A glutamate on one helix of the target, the HTH gntR-type domain-containing protein from Facklamia, formed the salt bridge with the starting nanobody, amid a surface of mixed polar and aliphatic side chains. All structures and effects on binding described here were computed, and none has been tested experimentally.

Target sequence: MNFTSNQPIYTQIIEQVKDRIIRGDYPPGYQLPSRRQLAQEWKVNPNTVQKAFKEMEDLAIIVTPPNRPSIVTTDQVCLRQLKNEALVHSLQALCYLVRDLDMDLETVIDQLRQKYQVNKEEIKHVTDSKPK

Starting nanobody, numbered sequentially along the chain: DVQLVESGGGLVQAGGSLGLSCAASGTISDLDVVGWYRQAPGKQREMVATSILGDIRYYADSAKGRFTISRDNAKNTVYLQMNSLKPEDTAVYYCNYRSPGSPYSSQQYWGQGTQVTVSS

Folding the sequences together gives this model.
């Protein structure tokens, strides 16, 4: 796991877990590595991982039953909200860039359409793929 | 930094209604994710309702049909109208704010919570 220096490490852990959930690498009910295992694998302070887990629990994207490992939520409403939030974030970032660069919107839409077609042929079922 | 202050909690009989408000110290836009979460004693916090793009709303199954999230961006305020309240709705209700247009979208802000108690 490579972390940037311009964001708190715990927020990058949350983003990485969210991304794995959205991509399907962590399906609903998936048992996350323990905080200790994740700290060792990702080479981060255990207290930082604990903070990330607490925030993910508060957002209800993971569930930690008493004396049990944390799992990805099985709440389909939460999962749909998470995916839509990620899509909206990407669309807004693109919209700001298009406006800042004074680009033609129709040109950007055509490029997006073309890019999507190439990816569809090579990387189908990205959201349905099993972790490798 | 955004500060969130919830209000409108209290004691209500089963079948009753309450309206919760959450005032934000900063500007809320349609791109921001705002929501209501609740936590009963001994339980993990759970999502009740969230709103994004102003028009897209998500409700927990336990809240669907009884609760309505809304917002007034001009007043930087988020609302939760709760109808047909049940004792199972008893919890501390928390307002949550996230800005998904930020590279720090994993950072979020919580209010201090407002107690809702539904008597049988």

The starting design served as the first reference. Against it, I52L and Y58F in CDR2, with P100L and G101L in CDR3, ranked far worse. Binder I52 had rested on target E85 and V88, and Y58 had hydrogen-bonded to target N84. The variant could not be placed reliably, leaving the cause unclear.

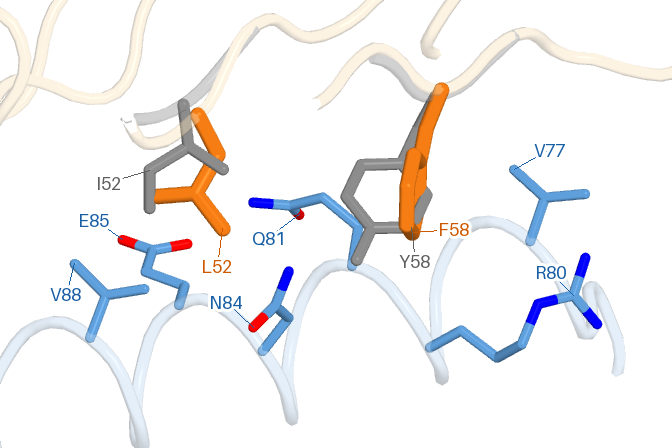
Y58F and I52L on the earlier pose near target N84, E85 and V88, with old side chains gray, new ones orange and target residues blue. In every panel, a dashed line is a polar contact in that particular model; only those that persist from model to model count as bonds in the text.

Combining Y58D and Y59D in CDR2 with R98M and Y104F in CDR3 was predicted to be strongly deleterious. No dependable pose emerged, plausibly because the binder lost both its ring against target V77, R80, Q81 and N84 and its salt bridge to target E85.

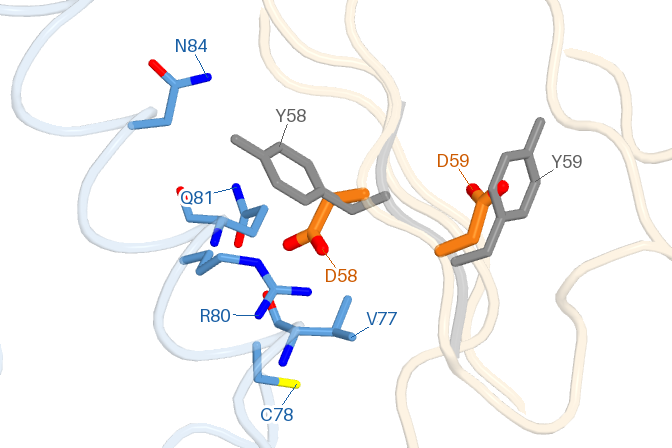
Y58D and Y59D on the earlier pose, near target V77, R80 and N84.

The CDR3 pair P100L and Q108N ranked better and became the reference. Leucine reached target E85 and made a backbone hydrogen bond to target H89, perhaps because removing proline freed the main chain. The shorter asparagine kept the hydrogen bond to target E55.

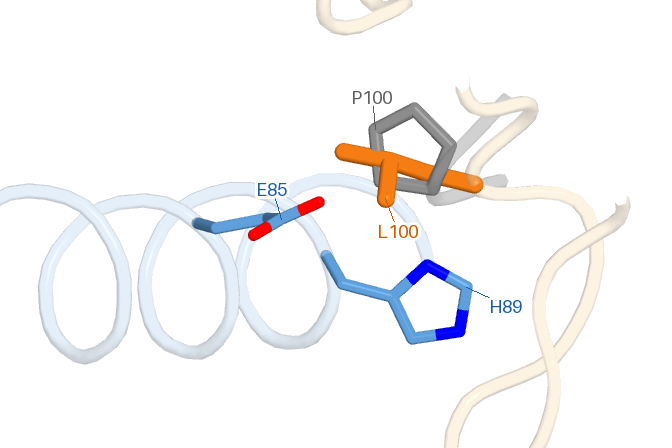
P100L beside target E85 and H89.

V33T, I52K, Y58N and S102A, spanning all three CDRs, were predicted to diminish binding sharply. The complex was uncertain, but a lysine facing target V88 and the loss of the binder's ring at 58 may have spoiled nonpolar packing.

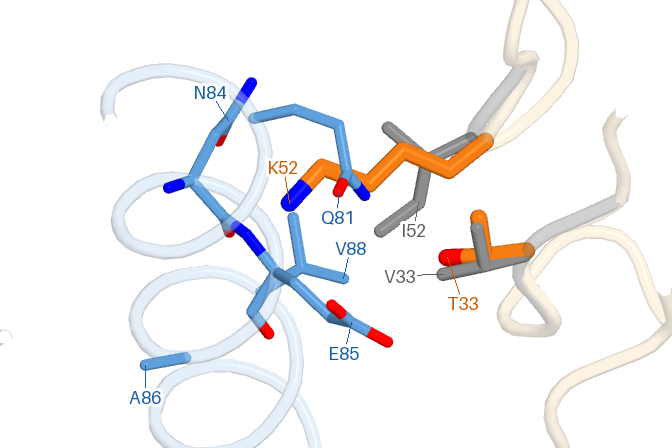
I52K and V33T on the earlier pose, near target E85 and V88.

A variant carrying Y58F, Y59P, L100I and S106H ranked worse. In CDR3, H106 gained a hydrogen bond to target E55, but I100 traded target E85 and H89 for V88. Losing the backbone bond to H89 may have outweighed the gain.

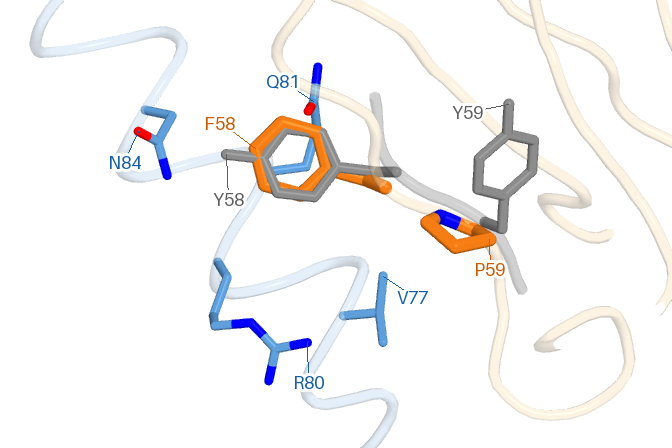
Y58F and Y59P beside target V77, R80, Q81 and N84.

T50V in CDR2, with L100I, Y104F and S105V in CDR3, ranked far worse. The nanobody adopted a different pose, in which residue 50 left target Q81 while F104 and V105 lay against target E15 and D19. These new contacts apparently did not compensate for the rearrangement.

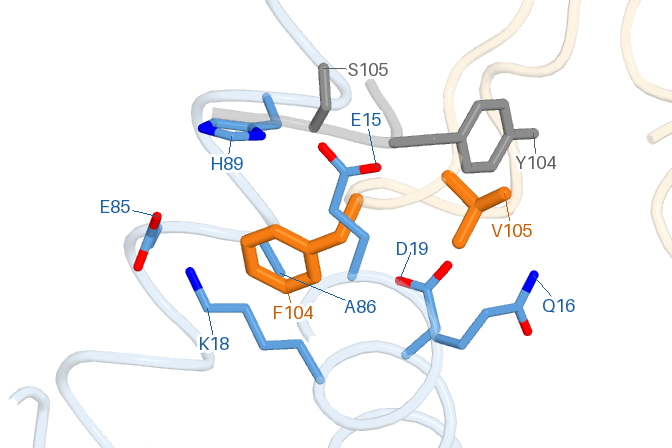
Y104F and S105V beside target E15, K18 and D19.

For T50L, Y104K, S106K and N108I, the prediction was a large loss of binding. No reliable pose was found. Isoleucine could not reproduce the side-chain hydrogen bond from binder N108 to target E55, which offered one possible explanation.

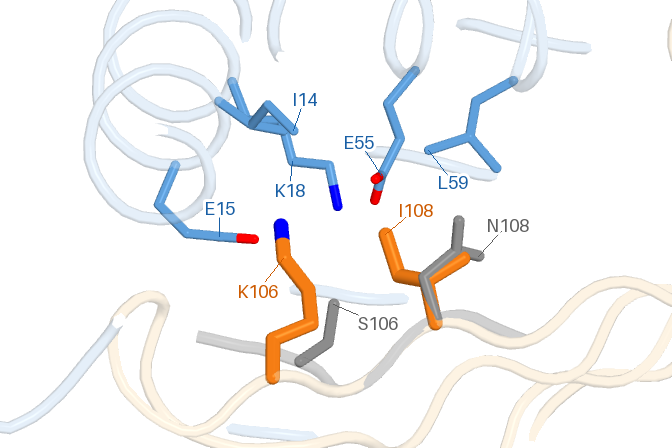
S106K and N108I on the earlier pose, near target E15, K18 and E55.

R98L with S106E, both in CDR3, ranked far worse and left the binding mode unresolved. The pair removed the salt bridge to target E85 and introduced a carboxylate near target E15, probably a poor match for this acidic surface.

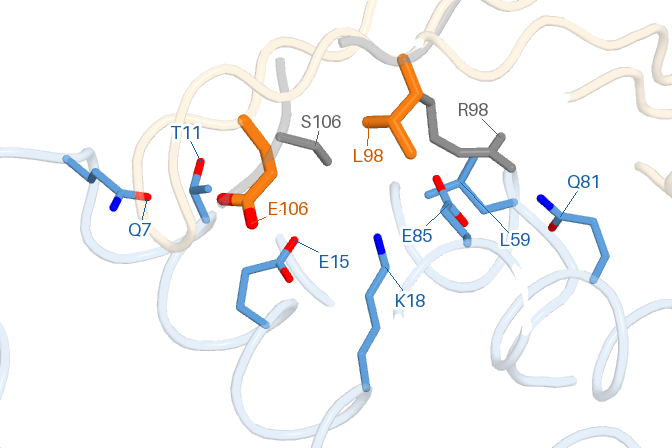
R98L and S106E on the earlier pose, near target E15, L59 and E85.

L31K in CDR1, together with Y58F, Y59F and S102R, was predicted to be neutral and was not retained. Binder K31 largely withdrew from target Q92, and F58 kept the ring's packing without the hydrogen bond to target N84. Added packing elsewhere, on target C78, N84 and V88, may have balanced these losses.

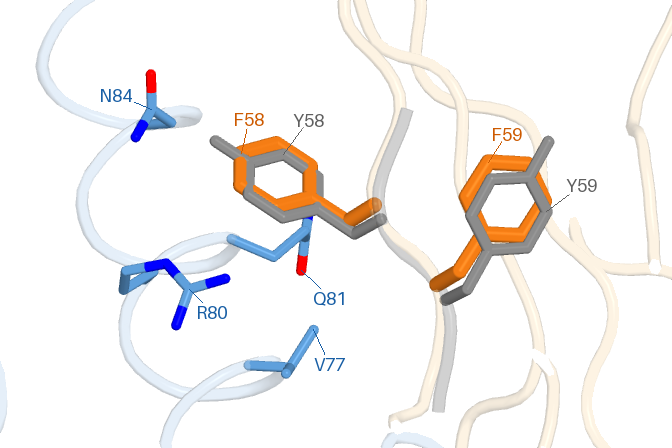
Y58F and Y59F beside target V77, R80, Q81 and N84.

V33H in CDR1 and I56F in CDR2 were predicted to diminish binding. Histidine gave up packing on target E85 to hydrogen-bond with target Q81, which lost its contact with binder T50, suggesting crowding. Binder F56, like the isoleucine, only grazed target N84.

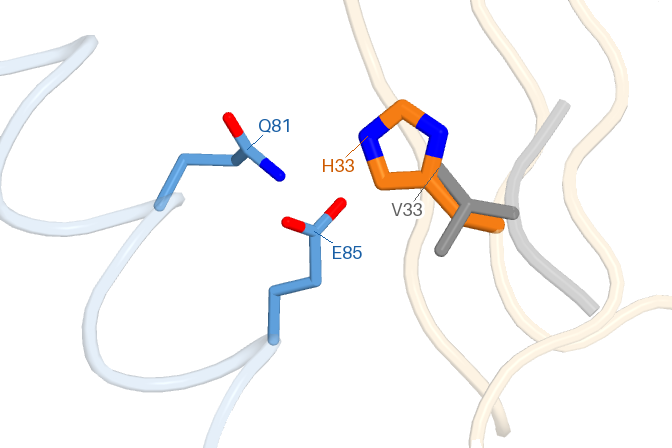
V33H beside target Q81 and E85.

L53N in CDR2, with S99E, G101I and S102G in CDR3, was predicted to be beneficial and supplied the next reference. The backbone bond to target H89 passed from binder L100 to G102, while P103 met target A86 and Y104 engaged target E15 and D19. Glycine's flexibility may have let the loop resettle, although the other changes, despite making little or no contact, could have contributed.

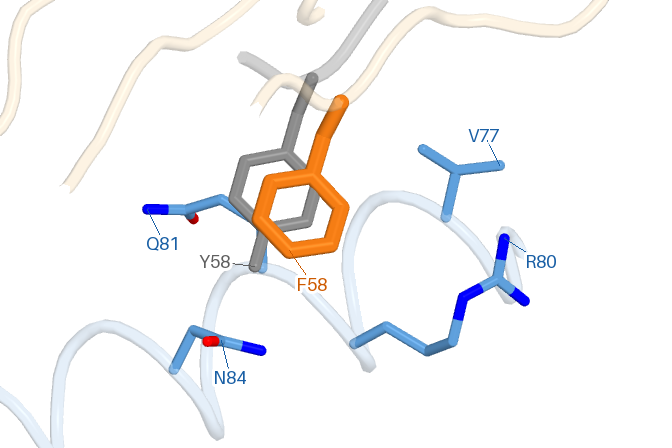
Y58F beside target V77, R80, Q81 and N84.



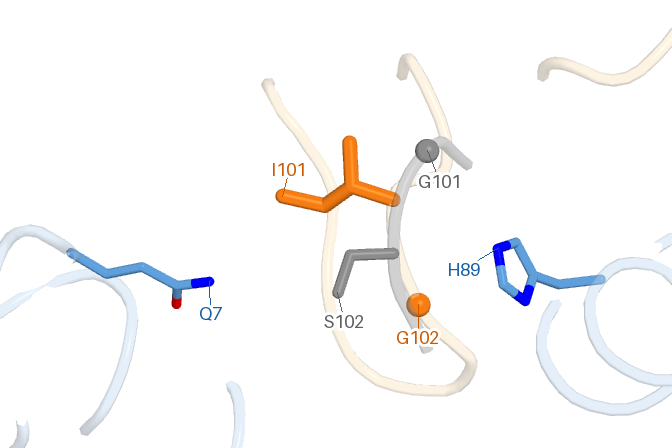
S102G and G101I beside target Q7 and H89.

V33T and V34M in CDR1, with I56T and Y58F in CDR2, were predicted to boost binding and were carried forward. Threonine, similar in size to valine but bearing a hydroxyl, hydrogen-bonded to target E85, and binder I101 gained a backbone bond to target H89. In the binder, F58 preserved the ring's packing, T56 stayed peripheral and M34 made no lasting contact. No single change could be credited.

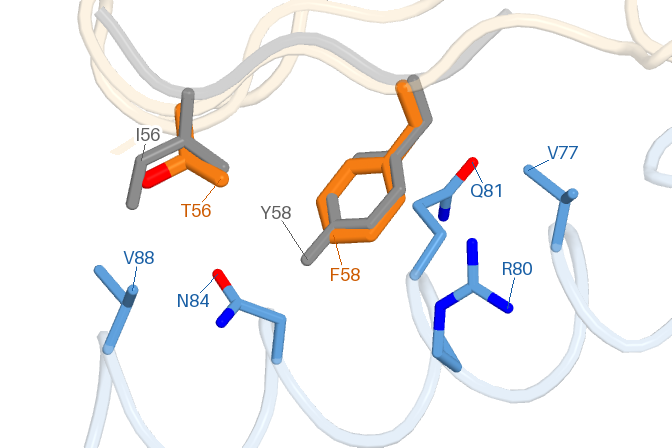
Y58F and I56T beside target V77, R80, Q81 and N84.

The set L31F, F58W, R98L and Y104F ranked far worse than this new reference. Tryptophan reached no additional target residues, and binder F104 lost the tyrosine's packing on target E15, D19, I22 and A86. Target E85 lost both its salt bridge and its hydrogen bond from binder T33, probably a substantial cost.

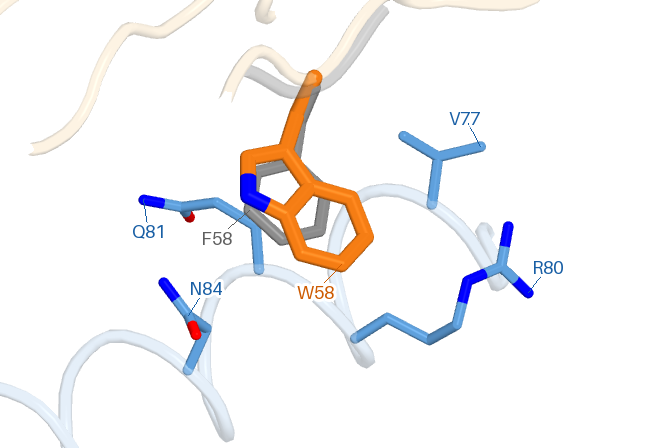
F58W beside target V77, R80, Q81 and N84.

Y59W, R98Y, L100V and Y104R together were predicted to be strongly deleterious. The pose shifted, taking binder V100 toward target A93 and Y96. Binder R104 formed a salt bridge with target D19, but this seemingly could not replace the polar bonds lost at target E85.

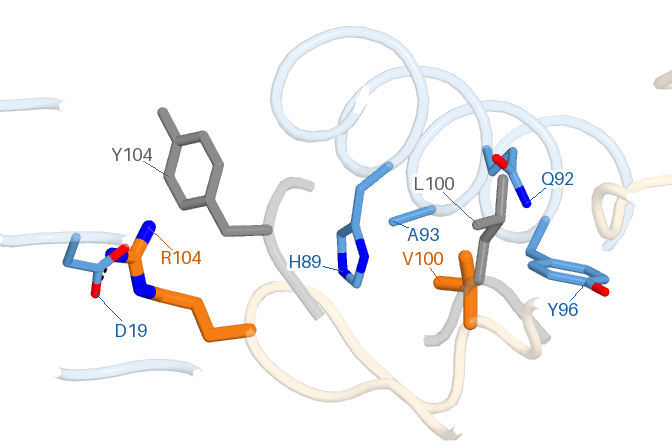
Y104R and L100V near target D19, H89 and Y96, with the old binder laid onto the new pose.

With L100T and P103L in CDR3, the design ranked worse. Threonine moved from target E85 to H89, leucine lost proline's packing on target A86, and binder I101 lost its backbone bond to H89. The rigid proline may have helped to shape the loop.

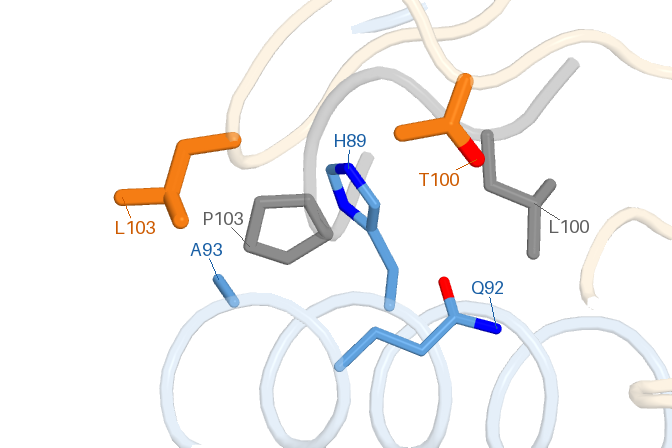
P103L and L100T near target H89, Q92 and A93, with the old binder laid onto the new pose.

I52L, N53L, P103I and S105H were predicted to diminish binding greatly. Binder L52 no longer reached target V88, I103 left target A86, and H105 lacked serine's hydrogen bond to target E15, suggesting a poorer fit in both CDR2 and CDR3.

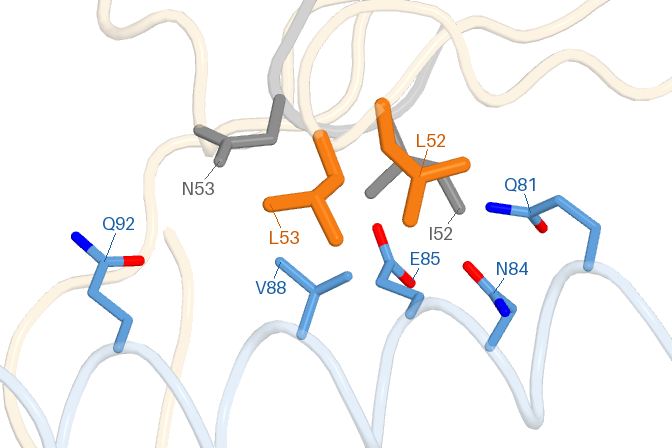
I52L and N53L beside target N84, E85 and V88.

The best design carried V33T, V34M, L53N, I56T, Y58F, S99E, P100L, G101I, S102G and Q108N. It ranked far better than the start, and its interface was modelled with confidence.

Final sequence: DVQLVESGGGLVQAGGSLGLSCAASGTISDLDTMGWYRQAPGKQREMVATSINGDTRFYADSAKGRFTISRDNAKNTVYLQMNSLKPEDTAVYYCNYRELIGPYSSQNYWGQGTQVTVSS

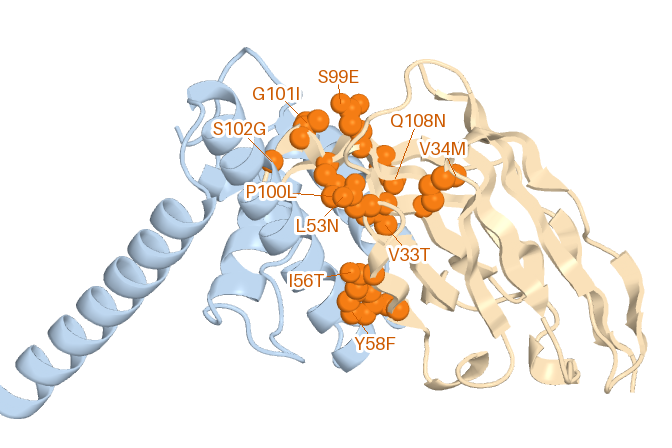
The final complex, with the target pale blue, the binder pale orange and side chains differing from the start as orange spheres.

Because changes always came in groups, the preferences at single positions remained inferences. The predictions favored a binder that met target E85 with arginine at 98 and a small hydrogen-bonding side chain, threonine, at 33. Along the same target helix, they favored binder T50 against Q81, isoleucine at 52 against V88, and phenylalanine or tyrosine at 58, whose hydroxyl appeared dispensable. In CDR3 they favored leucine at 100, glycine at 102 and proline at 103, in a loop offering its backbone to target H89, followed by tyrosine at 104 against target E15, D19 and I22. The unvaried framework residues Y37, Q44, R45 and W110 covered the region around target D58 and L59. The changes to avoid were those that appeared only in poorer-ranking variants, notably any replacement of binder R98, even by lysine, substitutions at T50, I52, P103 or Y104, histidine at 33, and small polar side chains at 58.